Interviewer: What is the target?

Designer: It is a metal-dependent hydrolase from Halobacteria, possibly just one domain of the protein.

Interviewer: The target sequence is MRFTLLGTGDVLGVPPPFQTLADANAAARRRRCGALIETETTTLLLDVPPEFRDGIRQADVGSVDAAFVTHWHHDHVGGIDDLALTARFLDIPLYLTATAQDRFAQEKPYLTDSVAIRNLMHGEPVTVGDIEITPIPVAHDRPECDTLAFRLETGTETMVYAPDFENWCPDMPGGKMYTNADLAVLEATPAIAPELLSSDVPTPDPVTKAAASRTVLTHLNEYMLGKSTATLEAMAAEEGYELGEDFASYTA

The binder is a nanobody, numbered sequentially along its chain, and it starts as QVQLQESGGGLVQAGGSLRLSCAASGSIFSIKLMGWYRQAPGKQRELVAHSLSSGITVYADSVKGRFTISRDNAKNTVYLQMNSLKPEDTAVYYCNALIADNKNIIDNYWGQGTQVTVSS

Co-folded model of the target and the binder:
Amino acid sequence: MRFTLLGTGDVLGVPPPFQTLADANAAARRRRCGALIETETTTLLLDVPPEFRDGIRQADVGSVDAAFVTHWHHDHVGGIDDLALTARFLDIPLYLTATAQDRFAQEKPYLTDSVAIRNLMHGEPVTVGDIEITPIPVAHDRPECDTLAFRLETGTETMVYAPDFENWCPDMPGGKMYTNADLAVLEATPAIAPELLSSDVPTPDPVTKAAASRTVLTHLNEYMLGKSTATLEAMAAEEGYELGEDFASYTA
Amino acid sequence: QVQLQESGGGLVQAGGSLRLSCAASGSIFSIKLMGWYRQAPGKQRELVAHSLSSGITVYADSVKGRFTISRDNAKNTVYLQMNSLKPEDTAVYYCNALIADNKNIIDNYWGQGTQVTVSS
């Protein structure tokens, strides 16, 4: 499996819309989070960020076999109109939780006939081509575990994508399926800036607790952290992690 | 298609010095970092030092003040100057590099290792 990051920024993106960074951060650029997962036969889209249209064209993919959404927040679904209108012509199913389906129906009634909606349930795998995708419950900005991470498996490789979370939810269905991946792409905040979380971070932190063979950090903002990209790279490297880059690809 | 070639290992008395080098060759678009890991018999591989493309260096606590990493970007080469060597520094030293290819695929590359032995 090849994991391509379409965006590695937080909700604001980098730079934020109305402010400029200090000179040390002036070159920093990050789109909102989304990813492509590819095998020889299968291509998946994880989240549909506001930059989806330009991002997918830059990634130079012809189509995707399915799209999956972690949760219904603007930075993860802001491009969903563009996806849904295109999906009418390309037969691309959109996988949503029951909660996200309700929000889609309420906010996007004009797209009802444009895209096929499929259900996601915690701990229940979905197979698309040669990839098995299992939703993992996570806590995001409150104790409820209503946001998803994804476990992606082939016959030979395991990857985890958790772009936006504060903690794992081990007591829920699928809640223990986050560990020992060959590659994990995880939100950086629990490992490198725990002071920004809304709740106390456990020991070990959730990024460390995943115990992946290779860890790439995402969902970053140099402006919000007050640190240069080079400083963040050094902090990640000290922990044995990599700092994610927009349009970089990673393999297990 | 990327290869790392280490040199400079050997046998040295405690308190002595060695200099390791590692050159990267092949299909290299950019080098994100180069550095050194070490593995003693029966132990896990551990970080010794990294040199990032920014010029920032990272050291393990056990080698700070004794080891110095440096980099020649024109030659895609990293050096490890090891001073005040101790018997505990005895290990196989592996060069590591995080490299993007011309398709922007980022991966880790490893050398074959060079033995460093510090006698008491």

Where does it sit?

Designer: Near the target's C-terminus, across a helix bearing Ala230, Glu233, Ala234 and Glu238, a loop with Glu242 and Glu245, and a strand running from Phe247 to Tyr250, with Arg214 nearby. Every structure and binding outcome here is computed rather than measured. Each round edits the best design so far and is compared with it.

Interviewer: Round one is Asn104Trp, in the binder's CDR3. What does the asparagine do?

Designer: It hydrogen-bonds to the backbone of the target's Phe247, rests against Ala248 and pairs backbone to backbone with Ser249. With tryptophan, predicted binding is much weaker. No reliable pose emerges, perhaps because the large ring cannot reproduce a close polar fit.

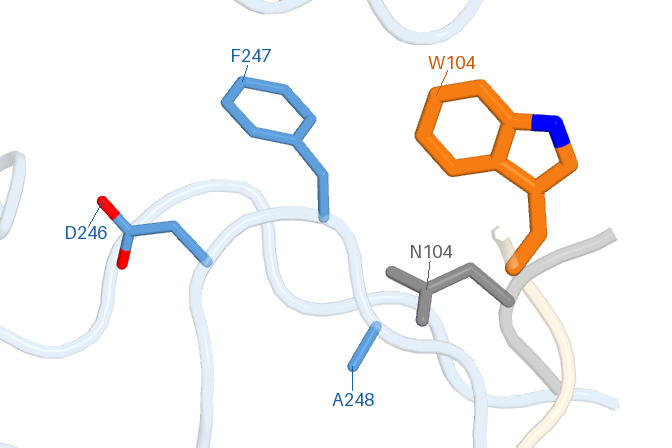
Binder edit Asn104Trp is overlaid on the earlier pose near target Phe247 and Ala248, with the old side chain gray, the new one orange and target residues blue. Dashes in these pictures mark polar contacts in a single prediction; some don't hold up in repeat predictions, and the text doesn't count them.

Interviewer: Round two combines Leu52Phe, Leu98Val, Ile105Leu and Asp107Asn. What do they replace?

Designer: Leu52 in CDR2 lies against the target's Glu233 and Ala234. In CDR3, Leu98 meets Glu242, Ile105 grazes Arg2 and Ser249, and Asp107 forms a salt bridge with Arg214. The set is predicted to diminish binding sharply. The pose becomes uncertain, and no single edit can be blamed.

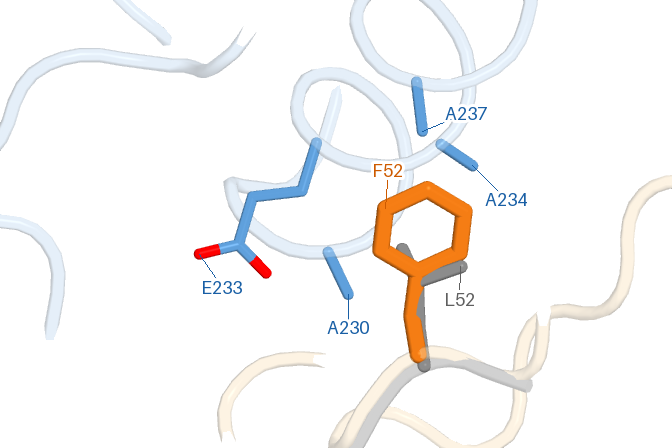
Leu52Phe is overlaid on the earlier pose beside target Glu233 and Ala234.

Interviewer: What about Leu52Asp, Ser54Gly, Val58Ile and Asn108Asp in round three?

Designer: Besides Leu52, these alter Ser54, which brushes the target's Ala230, Val58, which contacts Ala234 and Glu238, and Asn108, which skims Arg214 and Glu242. This variant is predicted to bind far worse and has no dependable placement. Extra negative charge near target glutamates may contribute, though the edits are not separated.

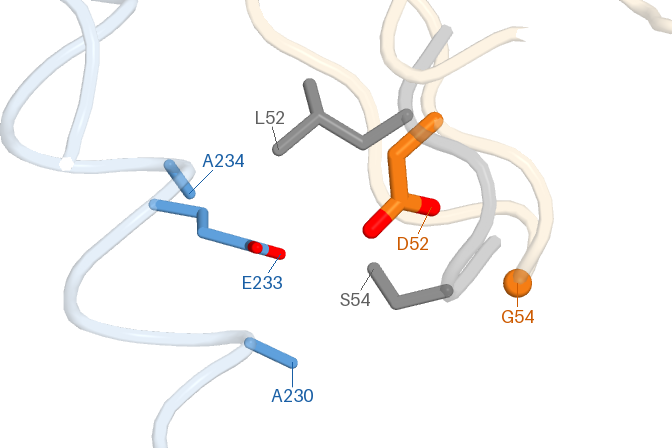
Leu52Asp and Ser54Gly are overlaid on the earlier pose near target Ala230, Glu233 and Ala234.

Interviewer: Round four is Leu33Lys, in CDR1.

Designer: The leucine only just reaches the target's Ala237. Predicted binding is essentially unchanged. Lysine makes no lasting contact, which suggests a peripheral position, and the edit is not kept.

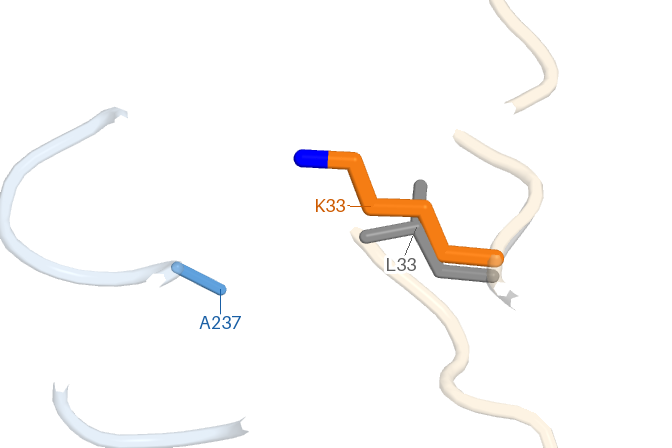
Leu33Lys is shown with target Ala237.

Interviewer: And Ser54Tyr in round five?

Designer: The serine sits lightly against the target's Ala230. Tyrosine is expected to reduce affinity greatly. The nanobody has no convincing pose, so I can only infer that there is little room for a ring beside the helix.

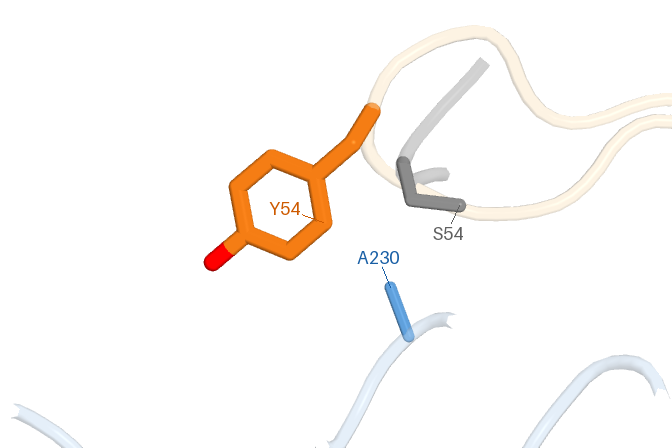
Ser54Tyr is shown with target Ala230.

Interviewer: Round six tries Asn104Val.

Designer: It replaces the asparagine that lies along the target's Phe247, Ala248 and Ser249. Predicted binding is far weaker, with no settled pose. Valine is compact but has no side-chain group for hydrogen bonding, so size alone probably does not explain the tryptophan result.

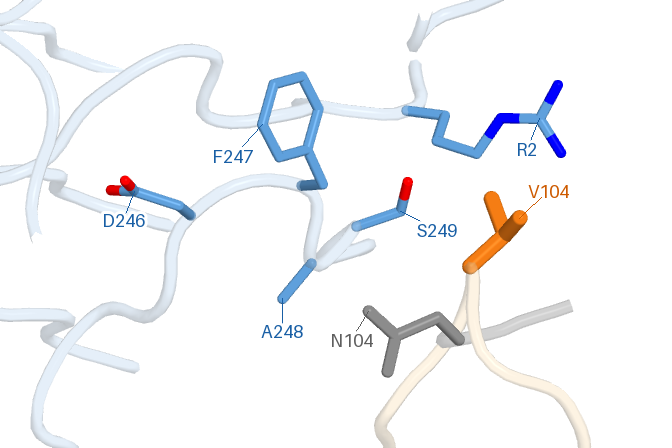
Asn104Val is overlaid on the earlier pose along target Phe247, Ala248 and Ser249.

Interviewer: What happens with Ile106Lys in round seven?

Designer: This CDR3 isoleucine uses its backbone to hydrogen-bond with the target's Arg214 and Ser249, and nestles against Ala248 and Tyr250. Lysine is predicted to diminish binding severely. No trustworthy pose remains, plausibly because a positive charge replaces nonpolar packing close to Arg214.

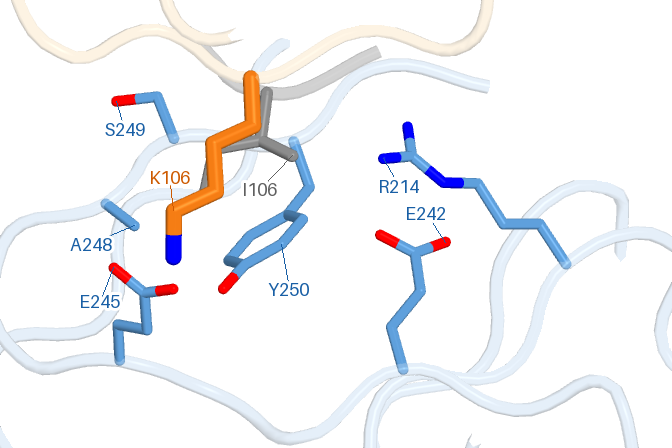
Ile106Lys is overlaid on the earlier pose among target Arg214, Ala248, Ser249 and Tyr250.

Interviewer: Round eight brings Ile56Thr, Lys103Arg, Asn104Gly and Ile105Thr.

Designer: Ile56 in CDR2 covers the target's Ala230 and Ala234, and Lys103 has no persistent contact. Asn104 holds the strand, while Ile105 brushes Arg2 and Ser249. Together the edits are expected to reduce affinity heavily, and the placement is unclear. Losing the asparagine could be enough, but this round cannot establish that.

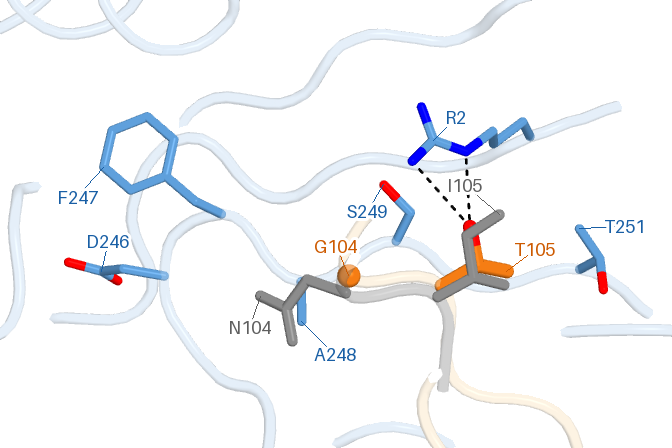
Asn104Gly and Ile105Thr are shown near target Arg2, Phe247, Ala248 and Ser249.

Interviewer: How does Asn104Leu fare in round nine?

Designer: It swaps the amide at the target's Phe247 backbone for a hydrocarbon of similar size. The design is predicted to bind much worse. It lacks a credible pose, suggesting that a roughly matching shape cannot replace polar chemistry.

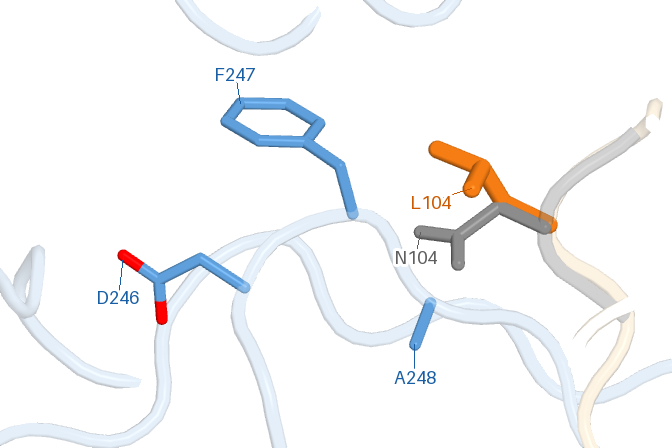
Asn104Leu is shown with target Asp246, Phe247 and Ala248.

Interviewer: Round ten is Leu52Gly.

Designer: That removes the side chain resting on the target's Glu233 and Ala234. Predicted binding is much weaker, and the pose is unresolved. Leucine probably supplies a fitted nonpolar surface against the helix, consistent with the earlier combinations containing phenylalanine or aspartate here.

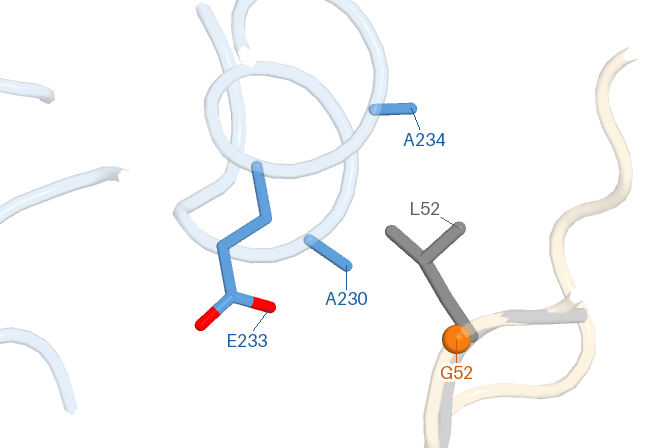
Leu52Gly is overlaid on the earlier pose beside target Glu233 and Ala234.

Interviewer: And Asn104Asp in round eleven?

Designer: The asparagine bonded to the target's Phe247 becomes an acid of almost identical shape. This is predicted to diminish binding drastically, without a reliable pose. Aspartate cannot donate a side-chain hydrogen bond, and it brings negative charge near the target's Asp246. A small, neutral amide seems the best account of all the variants here.

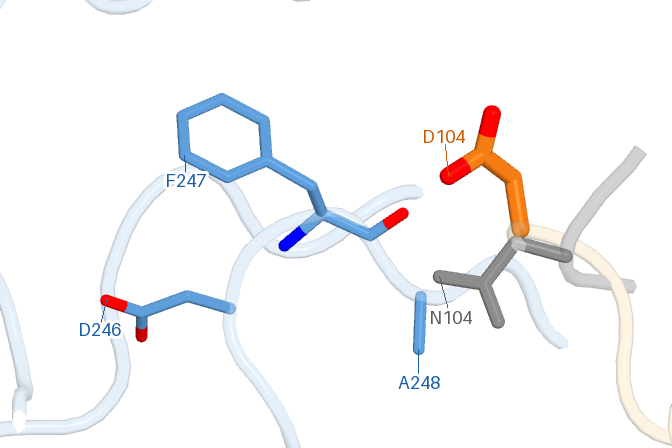
Asn104Asp is overlaid on the earlier pose near target Asp246, Phe247 and Ala248.

Interviewer: Round twelve is Asp107Tyr.

Designer: The aspartate forms the salt bridge to the target's Arg214. With tyrosine, predicted binding is much stronger, and this becomes the best design so far. The ring only grazes Arg214 and Thr251, but other binder residues gain contacts: His50 hydrogen-bonds to the Ala237 backbone, Ile105 settles against Ser249, and Asn108 against Arg214. The benefit may come from better seating overall, since tyrosine's own contacts do not explain it.

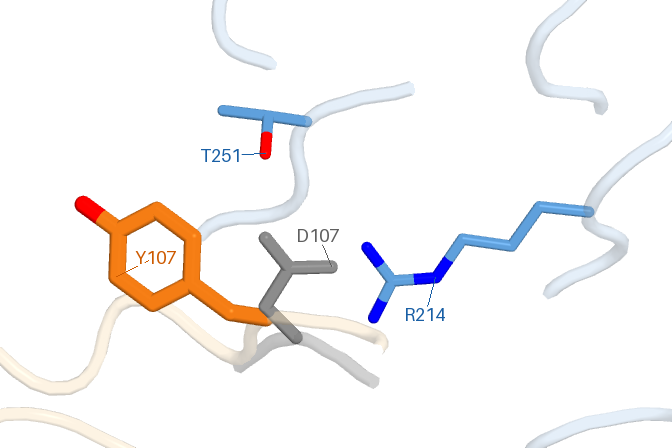
Asp107Tyr is shown with target Arg214 and Thr251.

Interviewer: Round thirteen combines Leu98Met, Asn104Leu, Ile105Val and Tyr107His.

Designer: Leu98 meets the target's Glu242, Asn104 holds the strand, Ile105 now lies against Arg2 and Ser249, and Tyr107 skims Arg214 and Thr251. The variant is predicted to bind far worse and has no clear pose. Asn104Leu is a likely contributor given round nine, but the other edits cannot be judged individually.

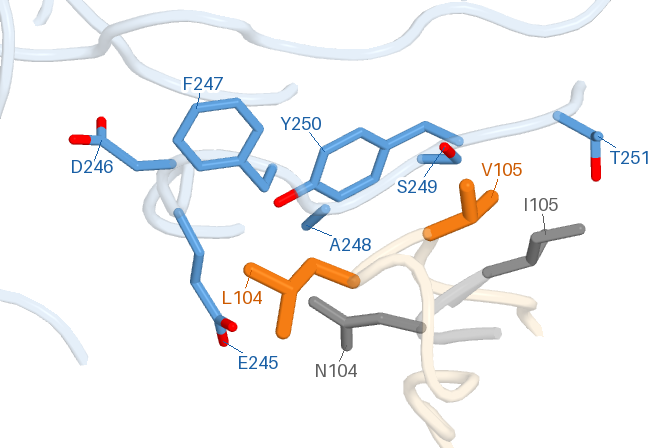
Asn104Leu and Ile105Val are overlaid on the earlier pose along target Phe247, Ala248 and Ser249.

Interviewer: What does Asn108Gln do in round fourteen?

Designer: The asparagine rests against the target's Arg214. Glutamine is expected to enhance affinity, so it is carried forward. It leans on the same arginine. Its extra length may improve the fit, though the contacts show no clear cause.

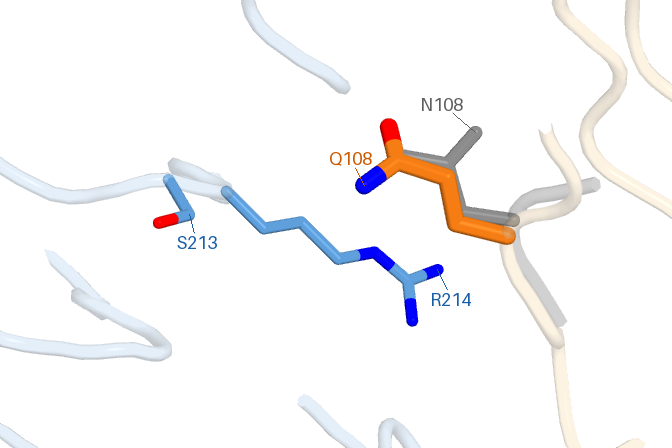
Asn108Gln is shown with target Ser213 and Arg214.

Interviewer: Round fifteen has Phe29Tyr, His50Met, Ala100Arg and Ile105Thr.

Designer: Phe29 in CDR1 and Ala100 in CDR3 have no stable target contacts. His50 in CDR2 touches Ala237 and bonds to its backbone, and Ile105 contacts Arg2 and Ser249. The set is predicted to boost binding, and all of it enters the best design so far.

Arg100 forms a salt bridge with the target's Glu245 and Thr105 stays against Ser249, while Tyr29 and Met50 make no lasting contact. The binder's Lys32 and Asn104 gain hydrogen bonding to the backbones of Leu243 and Phe247 respectively, and Leu52 loses a contact with Ala237. The salt bridge is a plausible cause, but this round does not isolate it.

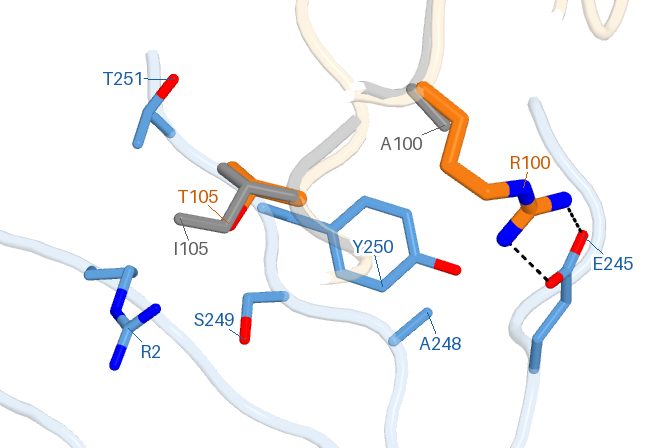
Ile105Thr and Ala100Arg are shown near target Arg2, Glu245 and Ser249.

Interviewer: Round sixteen is Ser54Asp.

Designer: The serine still brushes the target's Ala230. Predicted binding is weaker with aspartate, so serine stays. The new acid sits close to Glu233, and the binder's Ile56 loses its contact with Ala234. Repulsion probably disturbs the fit on the helix, where neither bulk nor negative charge seems welcome at this position.

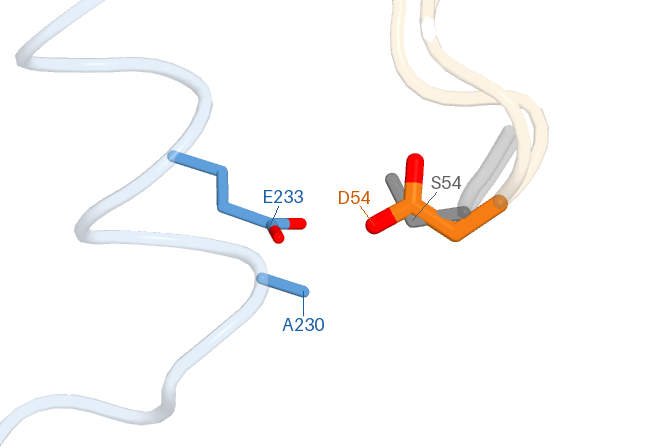
Ser54Asp is shown with target Ala230 and Glu233.

Interviewer: And Arg100Asn in round seventeen?

Designer: The arginine pairs with the target's Glu245. Replacing it is expected to reduce affinity, and the edit is dropped. Asn100 has no consistent contact, and although Thr105 gains a hydrogen bond to Arg2, the bonding that Lys32 and Asn104 gain in round fifteen is lost. This suggests that the long, positive side chain helps hold its neighbours in place.

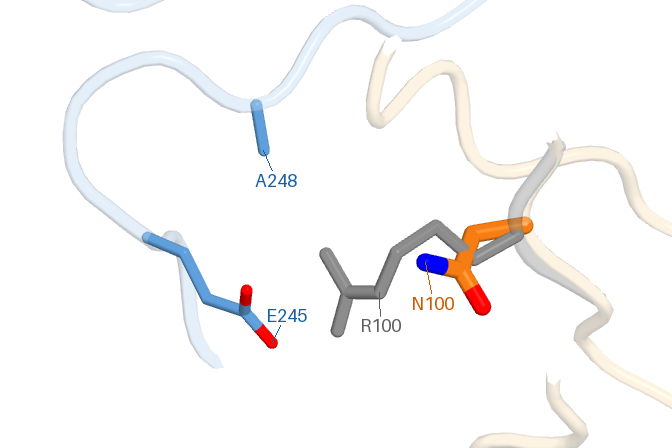
Arg100Asn is shown with target Glu245 and Ala248.

Interviewer: Which design is best overall?

Designer: The one from round fifteen, carrying Phe29Tyr, His50Met, Ala100Arg, Ile105Thr, Asp107Tyr and Asn108Gln. It is predicted to bind far better than the start, with a confidently modelled interface. Its sequence is QVQLQESGGGLVQAGGSLRLSCAASGSIYSIKLMGWYRQAPGKQRELVAMSLSSGITVYADSVKGRFTISRDNAKNTVYLQMNSLKPEDTAVYYCNALIRDNKNTIYQYWGQGTQVTVSS

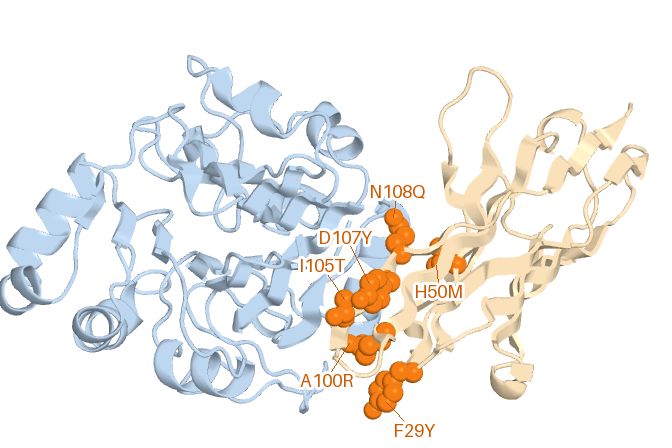
The final complex shows the target in pale blue and the binder in pale orange, with side chains that differ from the start as orange spheres.

Interviewer: So what does this target want from a binder?

Designer: The predictions favor a CDR3 paired with the target's strand at Ser249, with the neutral amide of Asn104 at the Phe247 backbone and nonpolar Ile106 against Tyr250. On the helix, they favor the binder's aliphatic Leu52, Ile56 and Val58, with framework Leu47 against Glu238, though only Leu52 is probed alone. At the acidic loop, positive Lys32 and Arg100 pair with the target's Glu245, while Leu98 rests on Glu242. Near the target's Arg214, tyrosine is preferred to aspartate at binder position 107, despite the lost salt bridge, and glutamine to asparagine at 108.

The edits to avoid, by these predictions, are replacing Asn104, stripping the side chain from Leu52, putting lysine at 106, shortening Arg100 to a neutral residue, and placing a bulky or acidic side chain at 54.